Antibody substitutions against a GCN5-like N-acetyltransferase

This site on a GCN5-like N-acetyltransferase from Bacillota mixes acidic and basic side chains with small nonpolar patches, spread over helices, strands and loops. A binder has to cover the hydrocarbon while leaving each charge either a partner or access to water. All structures and binding effects described here are computed, and none is measured.

Target sequence: MRGLKGKTEVALSGKIDEADLKEILAEHDLAVRGDVSDYVVLKIDGRLCAAGRLVLSGRNCFHLEVFGVRGELRGRGIGGLLLSEIIKRPWKYCREAEGGGDYKSYRLTTVARGGAAGFYEKHGFRAFSFAALPPPYNTQCDDCPDRETCRPLPMVLEKER

Starting antibody Fv: VH: EVKLLESGGGLVQPGGSLKLSCAASGFTFSDYTMNWVRQAPGKGLEWIGEIGALSGTINYTPSLKDKFIISRDNAKNTLYLQMIKVRSEDTALYYCVRFEYYVPEFDSWGQGTLVTVSA VL: QAVVTQESALTTSPGETVTLTCRSSTGAIGEWNDPNWVQEKPDHLFTGLIGGTSNRVPGVPARFSGSLIGDKAALTITGAQTEDEAIYFCALRIFNRWVFGGGTKLTVL

Predicted structure:
Amino acid sequence: MRGLKGKTEVALSGKIDEADLKEILAEHDLAVRGDVSDYVVLKIDGRLCAAGRLVLSGRNCFHLEVFGVRGELRGRGIGGLLLSEIIKRPWKYCREAEGGGDYKSYRLTTVARGGAAGFYEKHGFRAFSFAALPPPYNTQCDDCPDRETCRPLPMVLEKER
Amino acid sequence: EVKLLESGGGLVQPGGSLKLSCAASGFTFSDYTMNWVRQAPGKGLEWIGEIGALSGTINYTPSLKDKFIISRDNAKNTLYLQMIKVRSEDTALYYCVRFEYYVPEFDSWGQGTLVTVSA
Amino acid sequence: QAVVTQESALTTSPGETVTLTCRSSTGAIGEWNDPNWVQEKPDHLFTGLIGGTSNRVPGVPARFSGSLIGDKAALTITGAQTEDEAIYFCALRIFNRWVFGGGTKLTVL
Repeated sequence: MRGLKGKTEVALSGKIDEADLKEILAEHDLAVRGDVSDYVVLKIDGRLCAAGRLVLSGRNCFHLEVFGVRGELRGRGIGGLLLSEIIKRPWKYCREAEGGGDYKSYRLTTVARGGAAGFYEKHGFRAFSFAALPPPYNTQCDDCPDRETCRPLPMVLEKER
Repeated sequence: EVKLLESGGGLVQPGGSLKLSCAASGFTFSDYTMNWVRQAPGKGLEWIGEIGALSGTINYTPSLKDKFIISRDNAKNTLYLQMIKVRSEDTALYYCVRFEYYVPEFDSWGQGTLVTVSA
Repeated sequence: QAVVTQESALTTSPGETVTLTCRSSTGAIGEWNDPNWVQEKPDHLFTGLIGGTSNRVPGVPARFSGSLIGDKAALTITGAQTEDEAIYFCALRIFNRWVFGGGTKLTVL
């Protein structure tokens, strides 16, 4: 873990996190979508460093809708820490899965942009068809004017506990 | 035109080693996931493994994991298969196969190189 | 250990429609398995036909189509031709690996 010190915590966001969450998402040209408490956050010594939004997209299927690291902290392995924890226990970080079922096997999906596909591949994701993404994500890029420059790549990880 | 040319096959004794190569041309090699697949005489296809285009992640058929080492050299447009401690069951045609990431498809196959393991 | 099962042999006639199927021991086949179809002709000439369930590899004749039917993946040849006599393999992505079926020998008489 490159250059990191302090106590690392990964948890679902709370109302106290709203200002920091808005700040991180704004750095990525994103607004908070839905309830502010639906985000998974990584904190180091209480400082919010990275965030994601994980939704239940089907039986034992999760979609990582949002994923971002504070700009000044990128390149230090923080994204990998957060993603690794999400992969290990996605039901813990998705309020729709709270009190949930038996996750002996499960699937995570996302849409990687630009150079991010290699990051996801290192964590066990692979490319797959847009048609195989759960709705509405299977058509989210159909009309995007930036598609050729963004080069969105749907990716999936299947895991057995 | 996409071309995949396997080489390095031949006769090898049980317990020996062999390194196969696949020379690629007609496409940007580094953009594609590459695969090794084999076919024993009179048998179907067996996927050996892949090496990813995005980060170089390598996956194998579990039973073959300790017998083979897949690698690639993007500067030379070449895929490799190192075979270790070969057995008679490893006699097969070995194919280099290109995988198109955005459609998910095995789109181009080489002609194969024959490995014969004989005592 | 995942097993992918295909019909061992099928016979059809020129002009007929024939459907080959592919089944997984792990459960119903879905789009996430990225079903692929590959043709083998003599002497060990392999050609990719279909990937991602239904996407035709460039240059493959339009008579070849791929789909999901119930719990299975399917390759349909609409208007079979004598040159379609071949062995057809399906491949499925199961977790972090590809698993090939045993192949279907199609005879066209």

Antibody residues carry H: or L: for the heavy or light chain and are numbered sequentially along each chain. Target residues have no prefix. Each round alters the parent, meaning the best design so far.

1. H:Ser55 to Tyr with H:Tyr102 to Phe is predicted to impair binding severely. In the parent, H:Ser55 hydrogen-bonds to Glu121 on a target helix, and H:Tyr102 rests against Leu153. The variant cannot be placed reliably, so crowding of the helix by tyrosine is only a possibility.

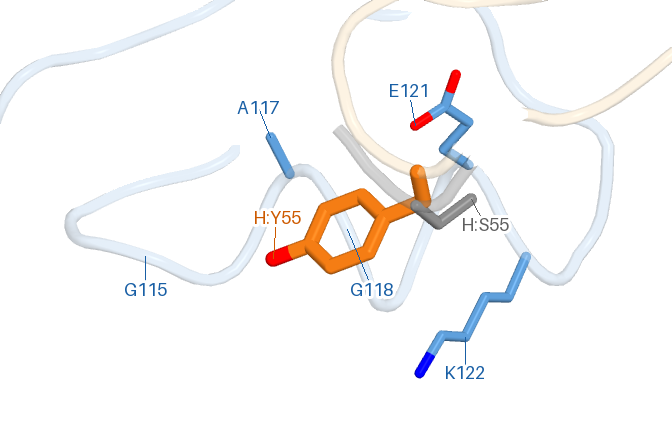
H:Ser55 to Tyr beside Gly118, Glu121 and Lys122, with the old side chain gray, the new one orange and target residues blue. Each close-up shows one of several predicted models, with close polar atoms joined by dashes; the discussion ignores those that don't recur across predictions.

2. With H:Gly52 to Asp and L:Trp32 to Pro, the antibody is far less likely to bind, by the model. No dependable structure emerges. Aspartate might repel nearby Glu121, while proline could disturb the backbone hydrogen bond that L:Trp32 makes with Arg126.

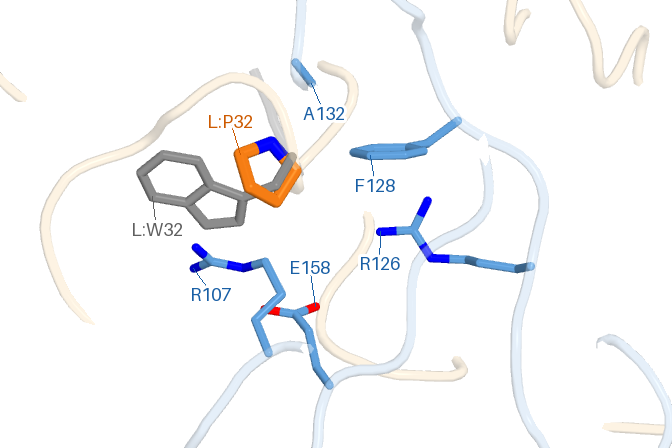
L:Trp32 to Pro, overlaid on the parent's pose, near Arg107, Arg126 and Glu158.

3. Combining H:Ala53 to Arg, L:Glu31 to Trp, L:Trp32 to Asn and L:Arg93 to Val greatly impairs predicted binding. The original light-chain residues meet Ala132, Arg107 and Arg126, and H:Ala53 grazes Glu121. The new geometry is too uncertain to single out a cause.

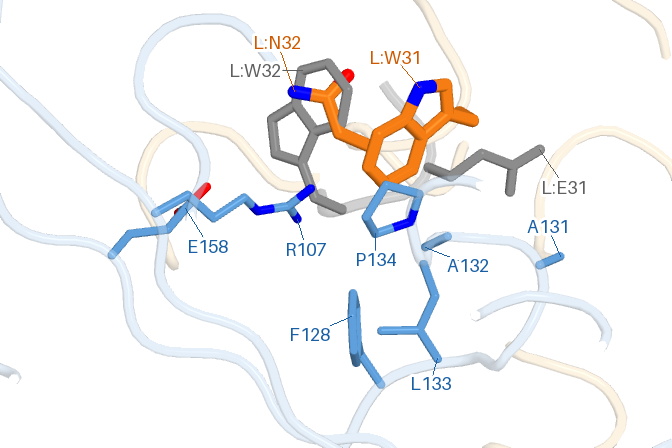
L:Trp32 to Asn and L:Glu31 to Trp near Arg107, Phe128 and Ala132.

4. H:Tyr101 to Leu, H:Tyr102 to Glu, L:Glu31 to Val and L:Asp34 to Leu make binding much less likely in the model. The variant has no trustworthy placement. Leucine cannot keep the salt bridge from L:Asp34 to Arg126, and both rings against Leu153 are gone. Either loss could matter.

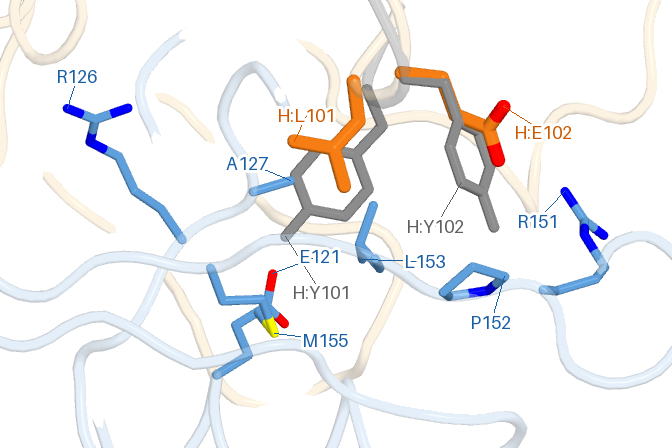
H:Tyr101 to Leu and H:Tyr102 to Glu, overlaid on the parent's pose, near Ala127, Arg151 and Leu153.

5. H:Tyr102 to Arg is predicted to improve binding, and the variant replaces the starting design as parent. This CDR-H3 residue gives up its contact with Leu153 and sits near the like-charged Arg151. H:Leu54 and H:Thr57 also lose hydrogen bonds to Glu121. These contacts do not explain the gain.

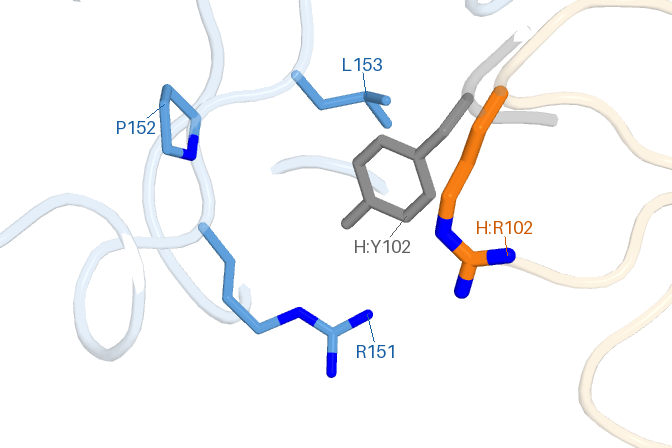
H:Tyr102 to Arg beside Arg151, Pro152 and Leu153.

6. H:Gly52 to Leu and H:Pro104 to Leu leave predicted binding essentially unchanged, so the parent stays. Replacing marginal contacts, H:Leu52 lies against Glu121 and H:Leu104 covers Ala127, Phe128 and Ser129. Contacts lost elsewhere, including those with Gly118 and Lys159, may offset the added packing.

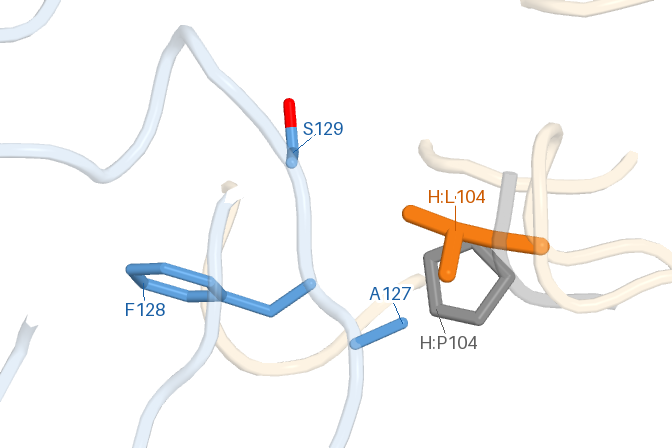
H:Pro104 to Leu beside Ala127, Phe128 and Ser129.

7. After H:Leu54 to Phe and H:Tyr101 to Pro, the design is more likely to bind, by the model, and both substitutions carry forward. H:Phe54 keeps the leucine's contacts with Ala117 and Glu121, restores a backbone hydrogen bond to Glu121, and reaches Ala127 and Leu153, which H:Pro101 largely vacates. H:Arg102 now meets Leu153 too. The CDR-H2 ring appears to take over the tyrosine's nonpolar patch, though neither substitution is tested alone.

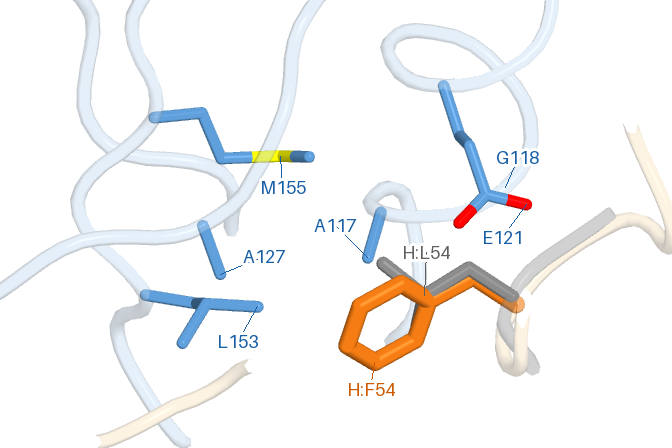
H:Leu54 to Phe among Ala117, Glu121, Ala127 and Leu153.

8. L:Trp32 to Tyr with L:Arg93 to Tyr is predicted to impair binding. L:Tyr32 keeps the tryptophan's contacts and adds Phe128 and Ala132, hydrogen-bonding to the latter's backbone. L:Tyr93 stays against Arg126 without the like charge. Although L:Phe95 loses Lys159, these mostly attractive changes leave the decline unexplained.

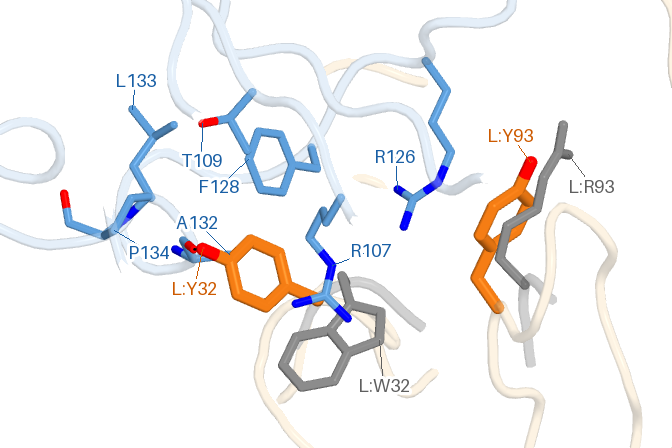
L:Trp32 to Tyr and L:Arg93 to Tyr near Arg107, Arg126, Phe128 and Ala132.

9. H:Phe54 to His, L:Trp32 to Tyr, L:Asp34 to Gly and L:Phe95 to Pro make little difference to modelled binding, and the parent is kept. The antibody shifts on the target. H:His54 misses Ala127 and Leu153, the Arg126 salt bridge disappears, and H:Ser55 loses its side-chain bond to Glu121. New hydrogen bonds may compensate, from L:Tyr32 and L:Asn96 to Glu158 and from H:Thr57 to the Phe125 backbone.

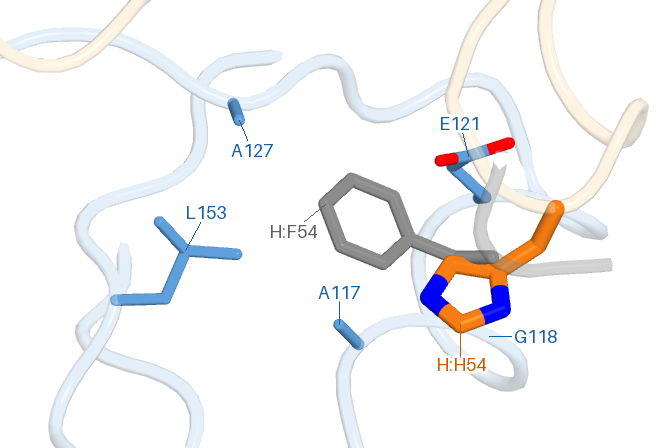
H:Phe54 to His near Ala117, Gly118, Glu121 and Leu153.

10. Pairing H:Phe54 to Tyr with L:Ile29 to Val makes binding less likely, by the model. The ring loses Ala127, and H:Thr57 leaves Glu121. A hydroxyl may suit this nonpolar patch poorly. Neither L:Ile29 nor its replacement holds a lasting target contact, but an indirect effect remains possible.

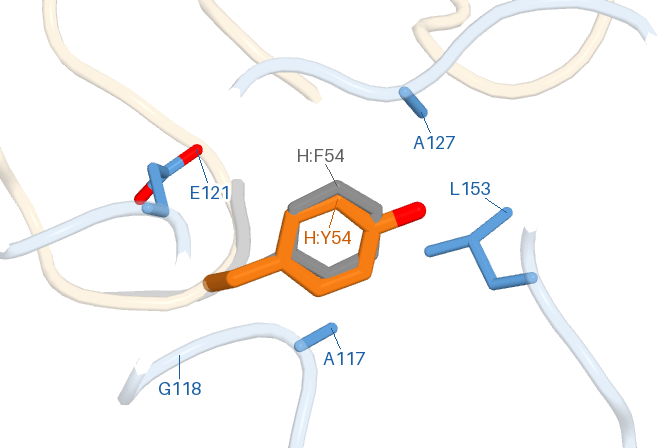
H:Phe54 to Tyr near Ala117, Glu121, Ala127 and Leu153.

11. Together, H:Gly52 to Leu, H:Pro104 to Leu, L:Trp32 to Ile and L:Ile94 to His are predicted to improve binding, and all enter the parent. The leucines again cover Glu121 and Ala127 through Ser129. L:Ile32 retains Arg107 and the backbone bond to Arg126 while adding Glu158, whereas L:His94 has no persistent partner. H:Arg102 now lies along Arg151 and hydrogen-bonds to its backbone. The leucine pair is neutral in round 6, so the gain may depend on the light-chain substitutions or on the changed parent.

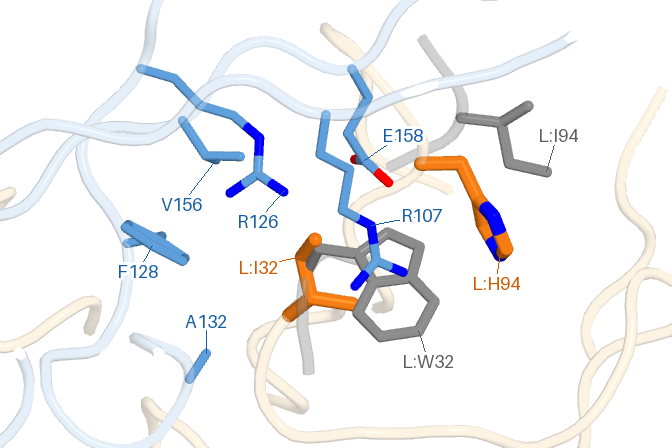
L:Trp32 to Ile and L:Ile94 to His near Arg107, Arg126 and Glu158.

12. H:Arg102 to Lys, L:Ile32 to Leu, L:Phe95 to Thr and L:Asn96 to Ser sharply impair predicted binding. No reliable arrangement is found. Lysine may miss the Arg151 backbone, and threonine offers less surface than the ring that lies against Glu158 and Glu160.

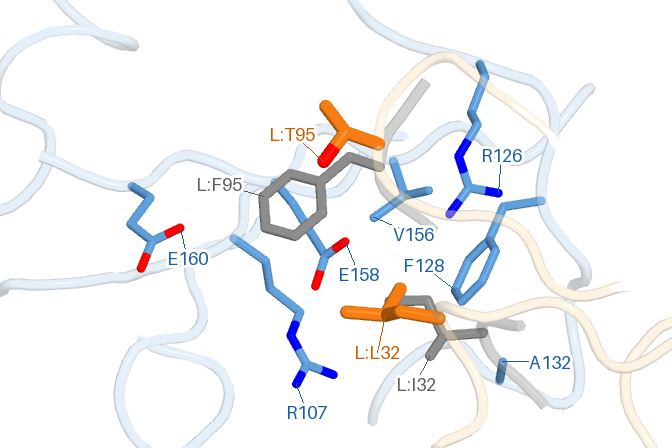
L:Ile32 to Leu and L:Phe95 to Thr near Arg107, Arg126, Glu158 and Glu160.

13. A variant carrying H:Ser55 to Met and L:Phe95 to His is far less likely to bind, by the model. Methionine keeps the backbone bond to Glu121 but loses serine's side-chain bond and its contact with Lys122. L:His95 no longer reaches Glu160. Either substitution may contribute.

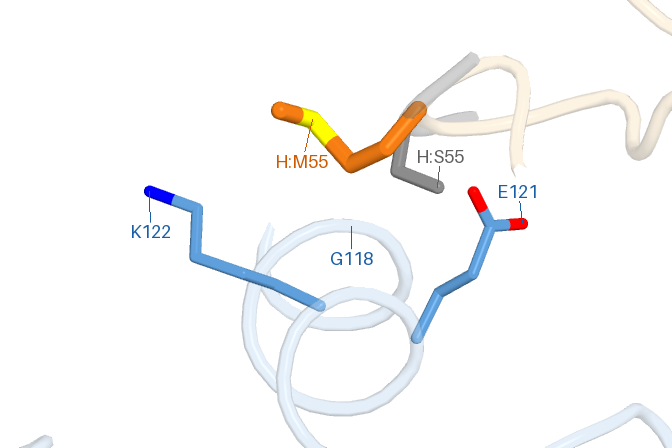
H:Ser55 to Met beside Gly118, Glu121 and Lys122.

14. H:Leu52 to Arg with H:Arg102 to Lys is predicted to impair binding greatly. H:Arg52 forms a salt bridge with Glu121, but nearby H:Phe54 loses Ala117, Leu153 and its backbone bond to Glu121. H:Lys102 holds neither Arg151 nor Leu153. The new charge pair apparently cannot repay these losses.

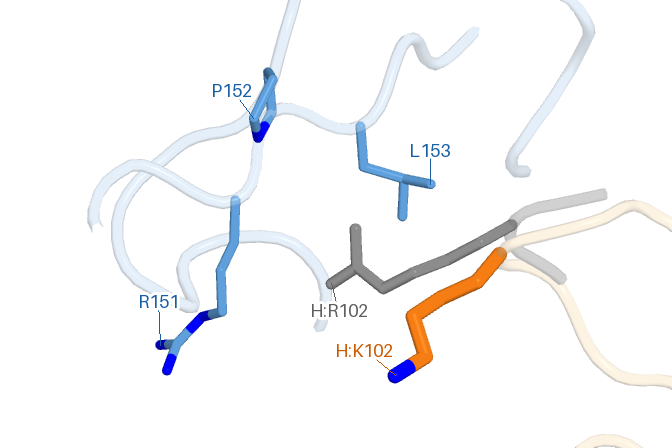
H:Arg102 to Lys beside Arg151, Pro152 and Leu153.

15. With H:Ser55 to Arg and H:Pro101 to Ile, binding becomes less likely in the model. H:Arg55 forfeits the side-chain bond to Glu121 and brings positive charge close to Lys122. H:Ile101, like the proline, only brushes Ala127 and Leu153, so the arginine seems the likelier cause.

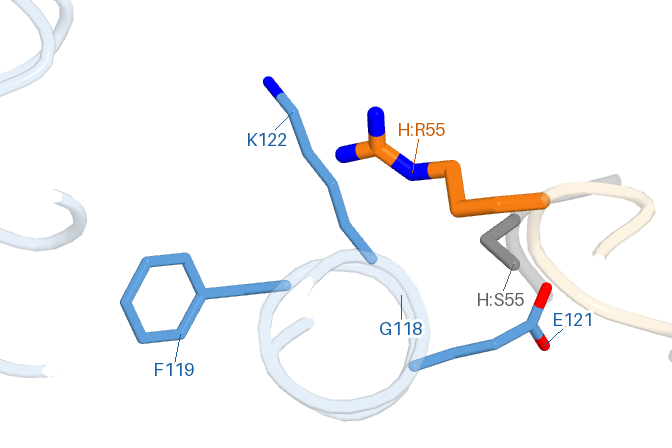
H:Ser55 to Arg beside Gly118, Glu121 and Lys122.

16. H:Leu52 to Val and H:Arg102 to Lys severely impair predicted binding. The complex is too uncertain to read, but valine has less reach toward Glu121, and lysine lacks arginine's broad hydrogen-bonding group. Every variant with H:Lys102 fares badly, although none isolates it.

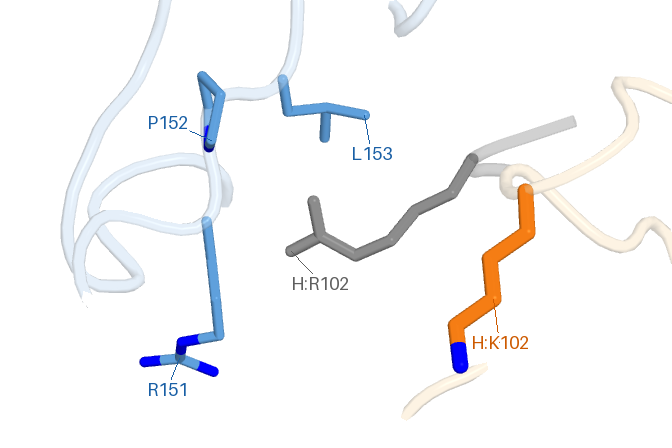
H:Arg102 to Lys near Arg151, Pro152 and Leu153.

17. H:Ser55 to Met alone makes the design far less likely to bind, by the model. The side-chain bond to Glu121 goes, as does packing against Glu121 and Lys122. New backbone bonds from H:Gly56 and H:Thr57 to Glu121 evidently fail to compensate. Methionine could therefore account for round 13, and the tyrosine and arginine results also fit a preference for a small polar residue here.

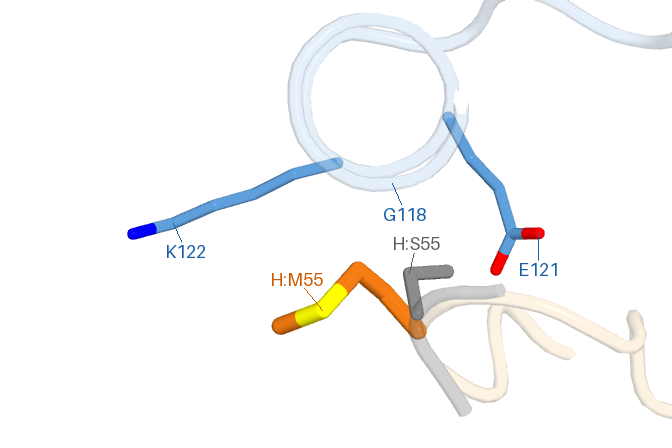
H:Ser55 to Met near Gly118, Glu121 and Lys122.

The best design comes from round 11 and is far more likely to bind than the start, by the model. It carries H:Gly52 to Leu, H:Leu54 to Phe, H:Tyr101 to Pro, H:Tyr102 to Arg, H:Pro104 to Leu, L:Trp32 to Ile and L:Ile94 to His, and its interface is predicted with confidence.

Final sequence: VH: EVKLLESGGGLVQPGGSLKLSCAASGFTFSDYTMNWVRQAPGKGLEWIGEILAFSGTINYTPSLKDKFIISRDNAKNTLYLQMIKVRSEDTALYYCVRFEPRVLEFDSWGQGTLVTVSA VL: QAVVTQESALTTSPGETVTLTCRSSTGAIGEINDPNWVQEKPDHLFTGLIGGTSNRVPGVPARFSGSLIGDKAALTITGAQTEDEAIYFCALRHFNRWVFGGGTKLTVL

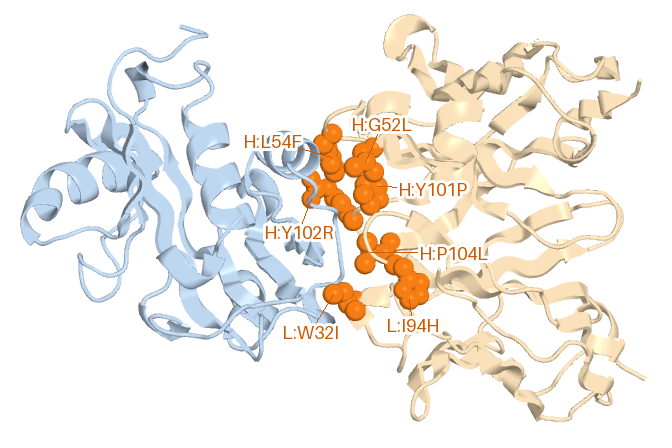
The final complex, with the target pale blue, the antibody pale orange and side chains that differ from the start as orange spheres.

At the Glu121 helix, the predictions favor a small hydrogen-bonding side chain, H:Ser55, beside a nonpolar ring, H:Phe54, that spans Ala117 and Leu153. At the Arg151 loop they favor H:Arg102, which reaches the backbone despite the like charge. The serine and arginine have the most direct support. Aliphatic side chains are favored as part of a combination: H:Leu52 on Glu121, H:Leu104 around Phe128, and L:Ile32 against Arg107 and Glu158. L:Asp34 and L:Arg93 meet Arg126, and L:Phe95 covers Glu158 and Glu160, although a shifted pose tolerates losing the aspartate and that ring.

The predictions argue against bulky replacements for H:Ser55 and, less directly, against lysine for H:Arg102 or tyrosine for H:Phe54. They also discourage choosing by charge alone, since variants that add a salt bridge or remove a like-charge pair can still be less likely to bind.